Mutating a nanobody against a NIPSNAP domain-containing protein

The target is a NIPSNAP domain-containing protein from a Chloroflexota bacterium.

Target sequence: MAIVHRRTFFGKPGEGDKIIALLKQGEKLFIKFGMKYKARILSDYNSGRTDRIIWEWEVSSLGQLDADMEKAMKDPKAGAEFGAWFGKLTPLITHAEVDNLAVK

Starting nanobody: QVQLVESGGGLVQAGGSLRLSCAASGSDFLFFLMGWYRQAPGKQRELVAAIDFLGLKFYADSVKGRFTISRDNAKNTVYLQMNSLKPGDTAVYYCNLITYNGDTKTDYWGQGTQVTVSS

Structure prediction before any mutation:
């Protein structure tokens, strides 16, 4: 069974393009530390939800995600780099949501 | 300024269960990592479980399969469900929250909640 791990970032007005760029940088960063998944970044297309940006990973299980992050965090550089990247994201958004969705 | 309030500790017989909660109050902001450490008398504080801003979870080997961490994103609250408790789980459990603003890391700690497991 495939799982879509979806993060939705609710951007402050006008920040959507900056969020997209940062997510592309984040994707490379996560791959660097062994977290490579089938992924996509989605933005609003004419539905009026401007600056809402979605980042999805498709995985075989949530256990896979948990184990991969645990392994990545054994490298002390991973925490520092993930944290710095996260610190660039937080000023651009008001909040974020995480959904885990089963592919039927 | 973030304040962390732990609750749910107590005395329980071996094999029993407890559920800890940690609420972040003071301001709403995105955390990078939130979770639980524990410290038994005369021992070093050790990681028990944590959940990151992506919802990804970490567990100490000694608690895997028995403890489950979860979060309520709407309330900046994490929960630790502790099942099949053993006397070796006896400790003060501290909530920890890590934030970043750019490169600046900030750690916040709760006051601790006692968990005692009797045989």
């Amino acid at each position: 069974m495939a799982i879509v791990h979806r993060r939705t970032f609710f951007g402050k007005p006008g920040e959507g393009d900056k969020i997209i760029a940062l997510l592309k940088q984040g994707e490379k960063l996560f791959i660097k530390f062994g977290m490579k998944y089938k992924a996509r970044i989605l933005s609003d297309y004419n539905s009026g939800r401007t600056d809402r940006i979605i980042w999805e990973w498709e995985v075989s299980s949530l256990g896979q995600l948990d184990a991969d992050m645990e392994k990545a965090m054994k490298d002390p550089k991973a925490g520092a780099e993930f944290g710095a990247w996260f610190g660039k994201l937080t000023p651009l958004i008001t909040h974020a949501e995480v959904d885990n969705l089963a592919v039927k | 300024q973030v304040q962390l309030v732990e609750s749910g500790g107590g005395l329980v017989q071996a094999g029993g269960s407890l559920r800890l909660s940690c609420a972040a109050s003071g301001s709403d902001f995105l955390f990078f990592l939130m979770g639980w450490y524990r410290q038994a008398p005369g021992k070093q504080r050790e990681l028990v479980a944590a959940i990151d801003f992506l919802g990804l979870k970490f567990y100490a080997d000694s608690v895997k399969g028995r403890f489950t961490i979860s979060r309520d994103n709407a309330k900046n609250t994490v929960y630790l469900q502790m099942n099949s408790l053993k006397p070796g789980d006896t400790a003060v459990y501290y909530c920890n929250l890590i934030t970043y603003n750019g490169d600046t890391k900030t750690d916040y700690w709760g006051q601790g909640t006692q968990v005692t497991v009797s045989s």

All structures and effects on binding described here come from computation, and none has been measured.

Step 1 is p.Gly55Phe (numbered sequentially along the chain), and predicted binding is improved. In CDR2, Gly55 only grazes the target's Asp66, whereas the phenylalanine rests against Val98 on a target strand. The gain plausibly comes from adding a hydrophobic contact where there was no side chain. This variant becomes the baseline.

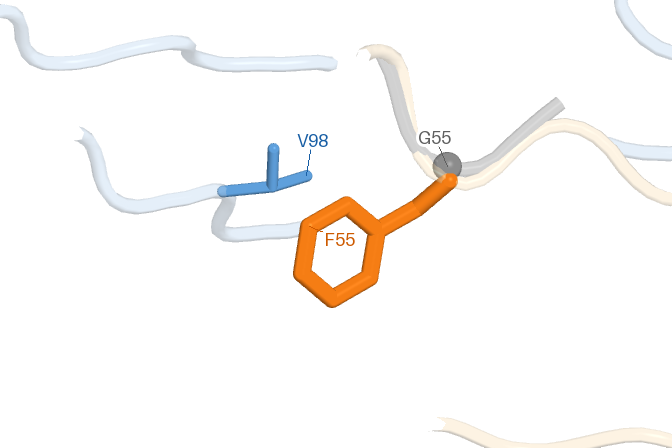
The p.Gly55Phe site near target Val98, with the old residue in gray, the new one in orange and the target's residues in blue. Here and below, any dashes link polar atoms that lie close in one sampled model; the text follows the consensus of the predictions, so the two can differ.

Step 2, p.Phe32Ala, ranks far worse. The CDR1 ring lies against the target's helical residues Phe82, Gly83 and Phe86, and the alanine variant has no reliable pose. Glycine leaves a flat patch on a helix that a ring can cover, and a methyl group probably cannot fill that space.

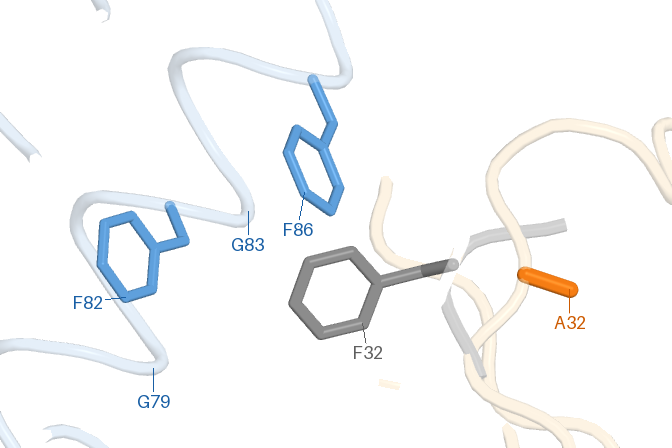
The p.Phe32Ala site with target Gly79, Phe82, Gly83 and Phe86.

Step 3 tries p.Leu54Val, with a strongly negative predicted effect. Leu54 in CDR2 contacts the target's Arg7, Phe30 and Trp57 while its backbone hydrogen-bonds to His5. With valine, the complex cannot be modelled confidently. Shorter and branched next to the backbone, valine may fail to reach into this aromatic pocket.

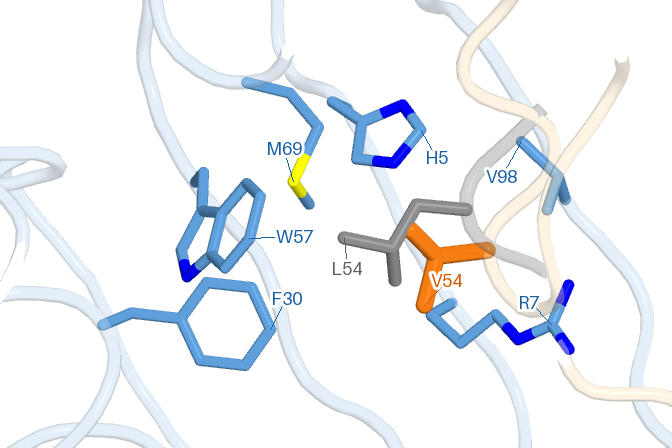
The p.Leu54Val site with target His5, Arg7, Phe30 and Trp57.

In step 4, p.Phe58Tyr/p.Tyr100Gln is predicted to bind much worse. In the baseline, Phe58 in CDR2 leans on target Met69 and Glu70, and Tyr100 in CDR3 covers target Gly83. The variant's placement is uncertain. Either the added hydroxyl at 58 or the lost ring at 100 could be responsible.

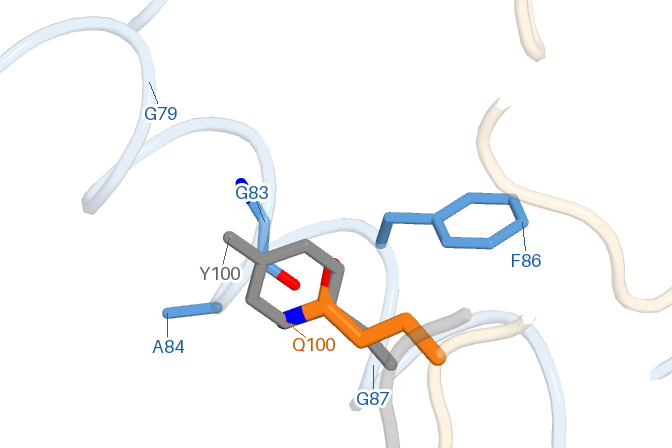
The p.Tyr100Gln site with target Gly83, Ala84 and Gly87.

Step 5, p.Phe53Met/p.Leu54Phe, ranks far better. Phe53 in CDR2 touches the target's Trp85 and Phe86; methionine keeps Phe86 and trades Trp85 for Phe30. Next door, Phe54 retains leucine's contacts with target Arg7, Phe30 and Trp57 and adds Met69 and Trp85, although the backbone hydrogen bond to His5 is gone. A flexible methionine may make room for a ring that fills the pocket more completely, but the credit belongs to the pair. Both mutations join Phe55 in the baseline.

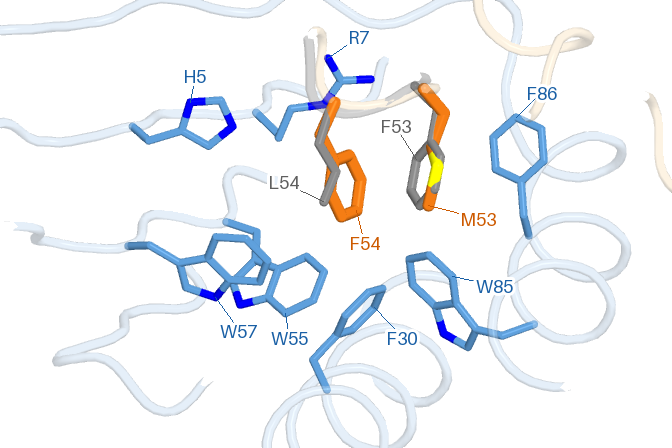
The p.Phe53Met/p.Leu54Phe sites with target Arg7, Phe30, Trp57, Trp85 and Phe86.

Step 6 introduces p.Leu56Phe, which is expected to hurt considerably. Leu56 in CDR2 nestles against Leu65 and Met69 on a target helix, and no dependable pose emerges with phenylalanine. Both side chains are hydrophobic, so the likely problem is the ring's bulk or shape.

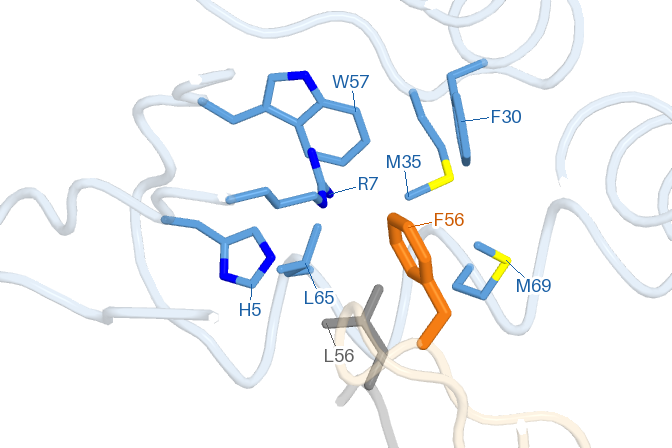
The p.Leu56Phe site with target Trp57, Leu65 and Met69.

With p.Phe32Ile/p.Asp103Pro in step 7, predicted binding is sharply reduced. Phe32 now spans target Met73, Phe82, Gly83 and Phe86, while Asp103 in CDR3 only brushes target Ala84. The variant docks without confidence. Isoleucine gives up the flat ring and proline restricts the loop, and this step cannot separate the two effects.

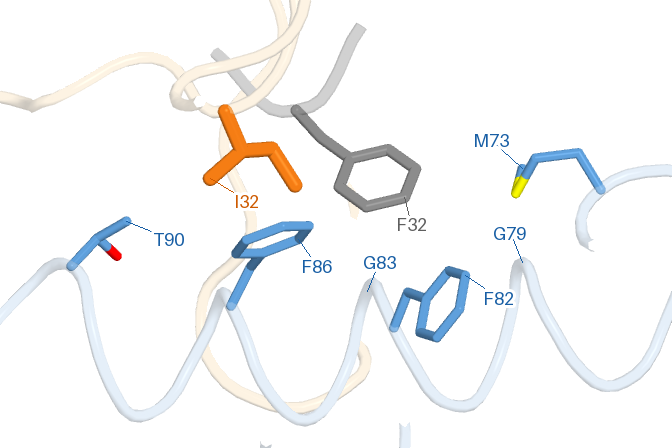
The p.Phe32Ile site with target Met73, Phe82, Gly83 and Phe86.

Step 8, p.Leu30Ser/p.Gly102Thr, ranks much worse. Both original residues make light contact: the binder's Leu30 in CDR1 with target Phe86 and Thr90, and Gly102 in CDR3 with target Gly83, Ala84 and Gly87. The mutant has no trustworthy pose. Serine removes hydrophobic surface, and threonine may crowd a close backbone approach to the helix; either could matter.

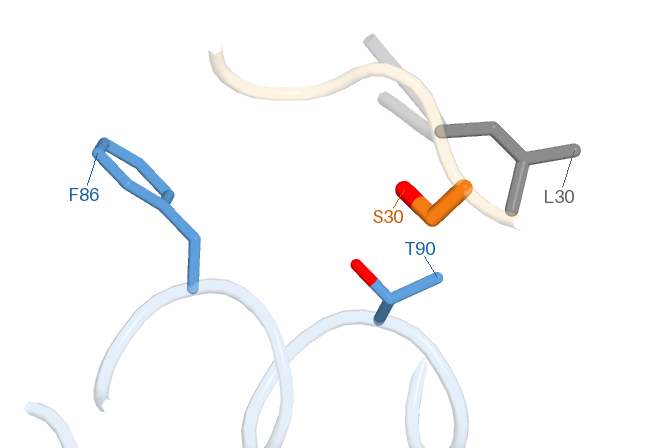
The p.Leu30Ser site with target Phe86 and Thr90.

Step 9 is p.Phe32Val, and the predicted effect is strongly negative. The ring that bridges target Met73, Phe82, Gly83 and Phe86 gives way to a small branched group, and the model no longer settles on a binding mode. As with alanine, there is probably too little surface to cover the patch.

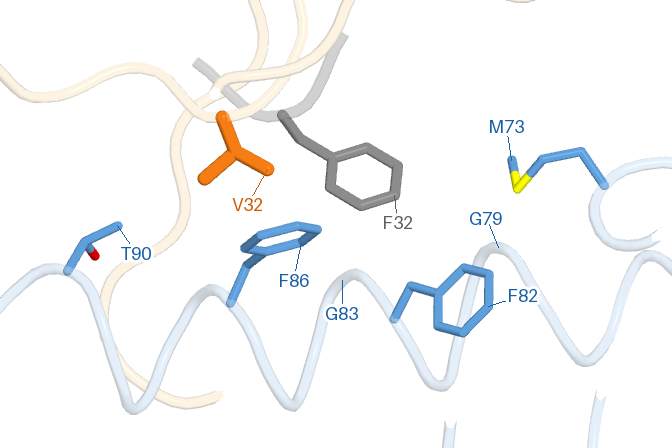
The p.Phe32Val site with target Met73, Phe82, Gly83 and Phe86.

In step 10, p.Phe29Arg is predicted to bind far worse. Phe29 in CDR1 just reaches target Thr90 and Ile93, and arginine makes no consistent contact. Such a small change in contacts hardly explains the loss, though the ring might help shape CDR1.

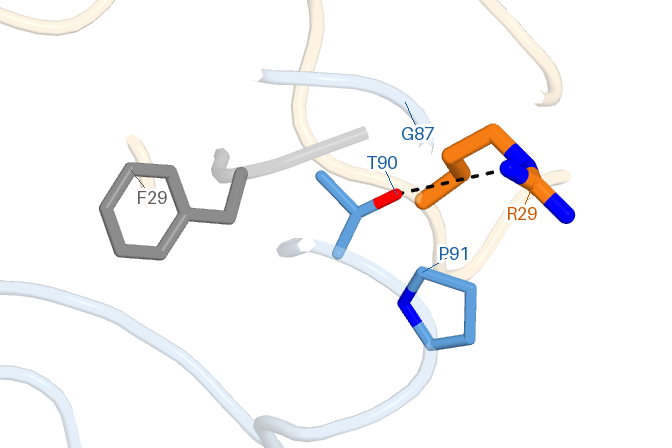
The p.Phe29Arg site with target Gly87, Thr90 and Pro91, with the old binder laid onto the new pose.

Step 11, p.Leu30Pro, is expected to hurt badly. Proline keeps leucine's glancing contacts with target Phe86 and Thr90 and also skims Ile93, so the contacts do not account for the result. Its shorter reach or constrained backbone may suit CDR1 poorly.

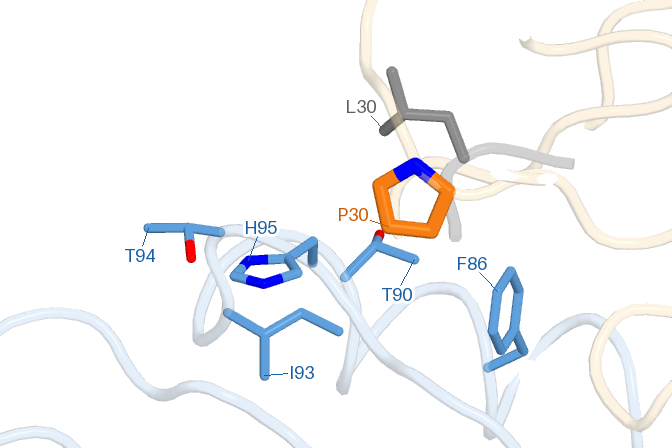
The p.Leu30Pro site with target Phe86, Thr90 and Ile93.

Step 12 brings p.Phe29Met, and predicted binding is greatly reduced. Like arginine, methionine loses the faint contacts with target Thr90 and Ile93. Since it is uncharged and hydrophobic, the common factor seems to be the missing ring.

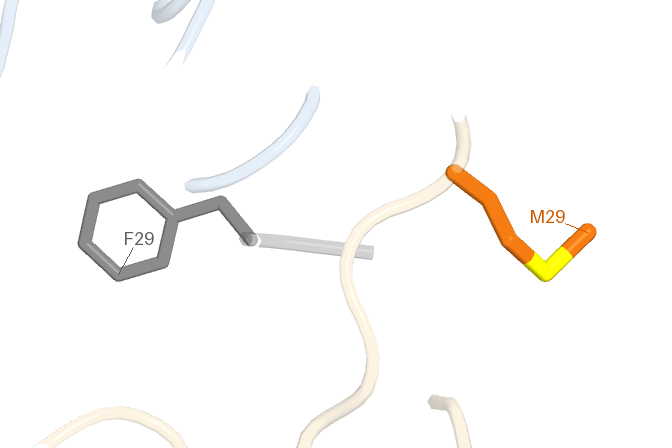
The p.Phe29Met site, with the old binder laid onto the new pose and no target residue near enough to draw.

Step 13, p.Asp103Tyr, ranks far below the baseline. Aspartate scarcely meets target Ala84, yet the tyrosine variant cannot be placed reliably. That slight contact offers little explanation. Aspartate may support the CDR3 turn or complement the target's nearby Lys88, neither of which is established.

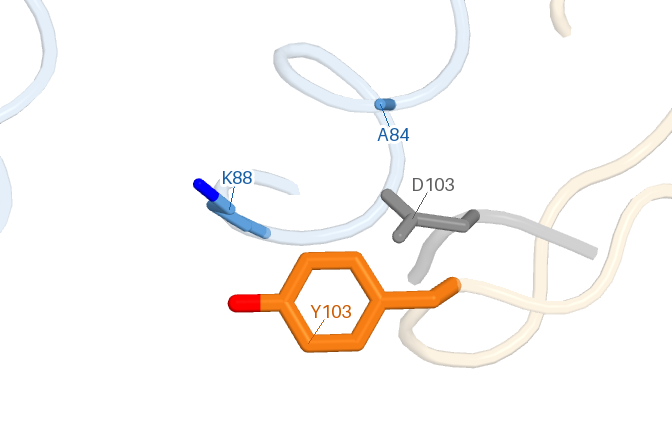
The p.Asp103Tyr site with target Ala84 and Lys88, with the variant laid onto the earlier design's pose.

Step 14 tests p.Phe32Ile alone, and it is predicted to bind much worse. With the ring gone from target Met73, Phe82, Gly83 and Phe86, the pose is again uncertain. This mutation is enough for a loss like that of step 7, leaving the effect of Pro103 unknown. Alanine, valine and isoleucine together suggest that position 32 needs a broad, flat face.

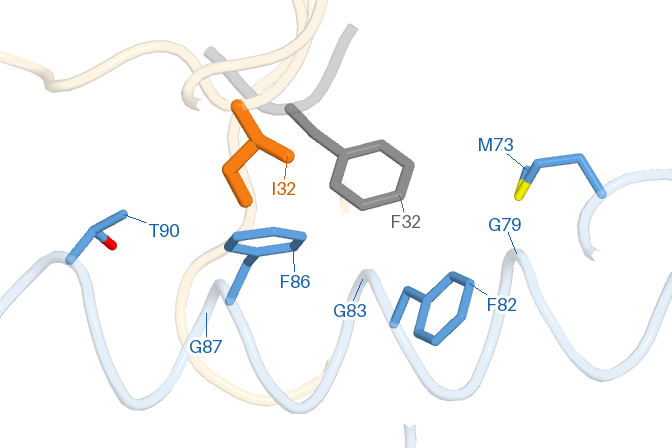
The p.Phe32Ile site with target Met73, Gly79, Phe82, Gly83 and Phe86.

For step 15, p.Phe58Asp, the predicted effect is negative and large. Phe58 lies along target Met69, Glu70 and Met73, and the aspartate variant yields no convincing complex. It removes a nonpolar cover from the methionines and would put a negative charge near the glutamate, both plausible costs.

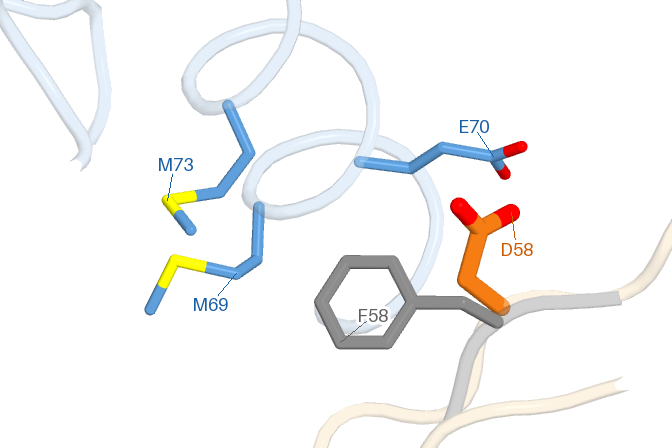
The p.Phe58Asp site with target Met69, Glu70 and Met73, with the variant laid onto the earlier design's pose.

Step 16, p.Thr99Arg, is expected to help. Neither threonine nor arginine at this CDR3 position makes lasting contact with the target, so the contacts leave the gain unexplained. An indirect effect on the loop or on overall charge is possible. Arg99 is carried into the baseline.

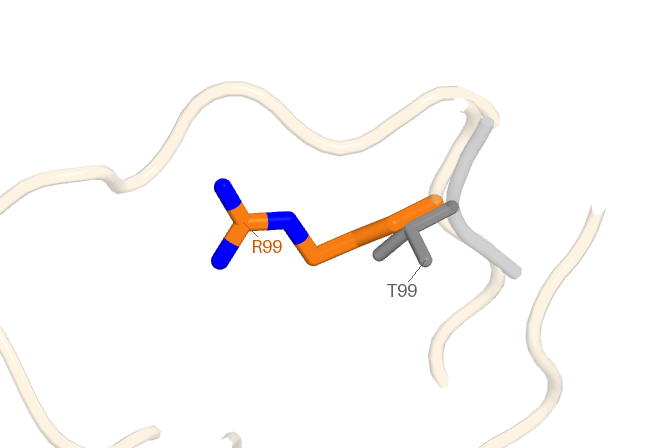
The p.Thr99Arg site, with no target residue near enough to draw.

In step 17, p.Lys57Leu ranks much worse. The binder's Lys57 in CDR2 hydrogen-bonds through its backbone to target Asp66, and the leucine variant lacks a well-defined pose. Leucine could in principle make the same bond, so the cause may be a shifted backbone or the loss of positive charge near the target's acidic Asp66 and Glu70.

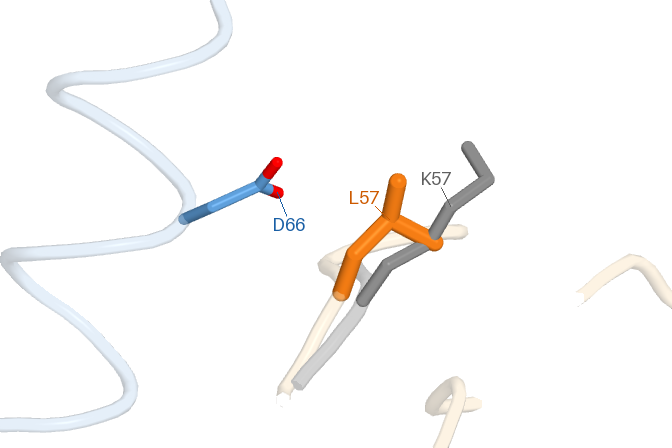
The p.Lys57Leu site with target Asp66, with the variant laid onto the earlier design's pose.

Step 18 is p.Tyr100Phe, and predicted binding drops steeply. The new ring still sits on target Gly83, but over in CDR2, Phe54 loses its contact with target Met69. Removing the hydroxyl may subtly change how the nanobody is seated, although the local contacts do not show why.

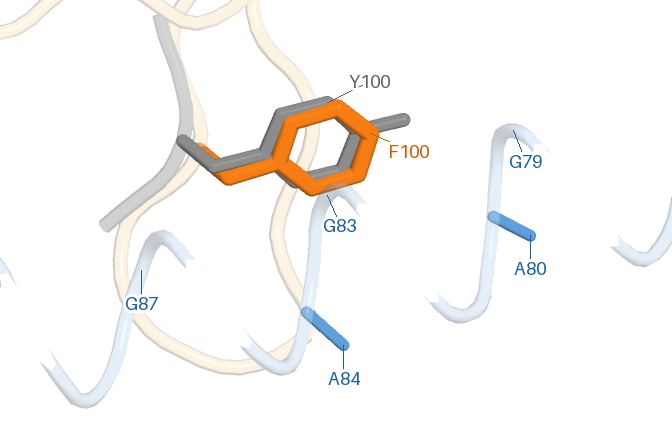
The p.Tyr100Phe site with target Gly79, Ala80, Gly83 and Ala84.

Step 19, p.Asp52Ser/p.Phe54Leu, is predicted to bind far worse. Asp52 in CDR2 makes only marginal contact with target Met69, while Phe54 engages target Arg7, Phe30, Trp57, Met69 and Trp85. The variant's pose is unreliable. Leucine may underfill the pocket beside Met53, but it was accommodated in the starting design, and losing Asp52 could also unsettle the loop.

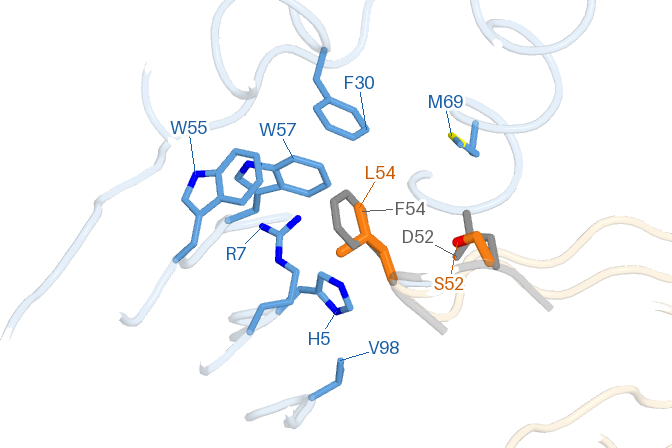
The p.Asp52Ser/p.Phe54Leu sites with target Arg7, Phe30, Trp57 and Met69.

The best design overall is the baseline from step 16, carrying p.Phe53Met/p.Leu54Phe/p.Gly55Phe/p.Thr99Arg. It ranks far better than the starting nanobody, and its interface is predicted with confidence.

Final nanobody: QVQLVESGGGLVQAGGSLRLSCAASGSDFLFFLMGWYRQAPGKQRELVAAIDMFFLKFYADSVKGRFTISRDNAKNTVYLQMNSLKPGDTAVYYCNLIRYNGDTKTDYWGQGTQVTVSS

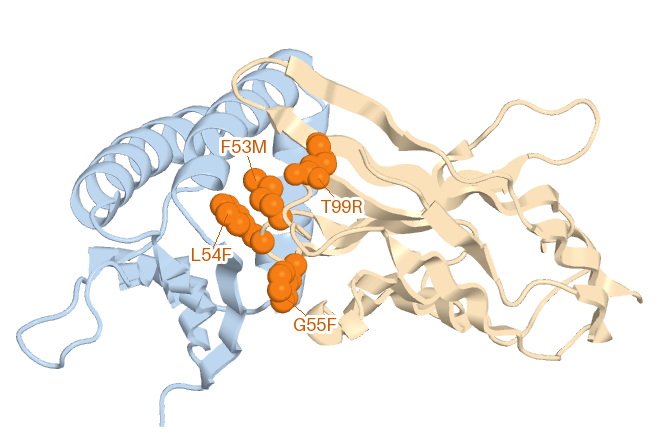
The whole final complex, with the target in pale blue, the binder in pale orange and the side chains that differ from the start as orange spheres.

For this target, the predictions favor a hydrophobic CDR2 with closely matched shapes. Met53 and Phe54, as a pair, occupy the pocket formed by the target's Arg7, Phe30, Trp57, Met69, Trp85 and Phe86. Phe55 reaches target Val98, the aliphatic Leu56 fits against target Leu65 and Met69, and Phe58 covers target Met69 and Glu70. Lysine is preferred to leucine at binder position 57, whose backbone bonds to target Asp66.

On the target helix around Gly83, the models favor flat rings from the binder: phenylalanine at 32 and tyrosine, hydroxyl included, at 100. The binder's Gly102 makes a backbone hydrogen bond with target Gly87, and its Leu30 rests on target Thr90 and Ile93. Arginine at 99 is favored without steady contact.

The predictions argue against small or branched aliphatic residues at binder position 32, valine at 54, phenylalanine at 56 or 100, and aspartate at 58. They also favor keeping the binder's Phe29, Leu30 and Asp103, where even a light contact does not make a position safe to mutate.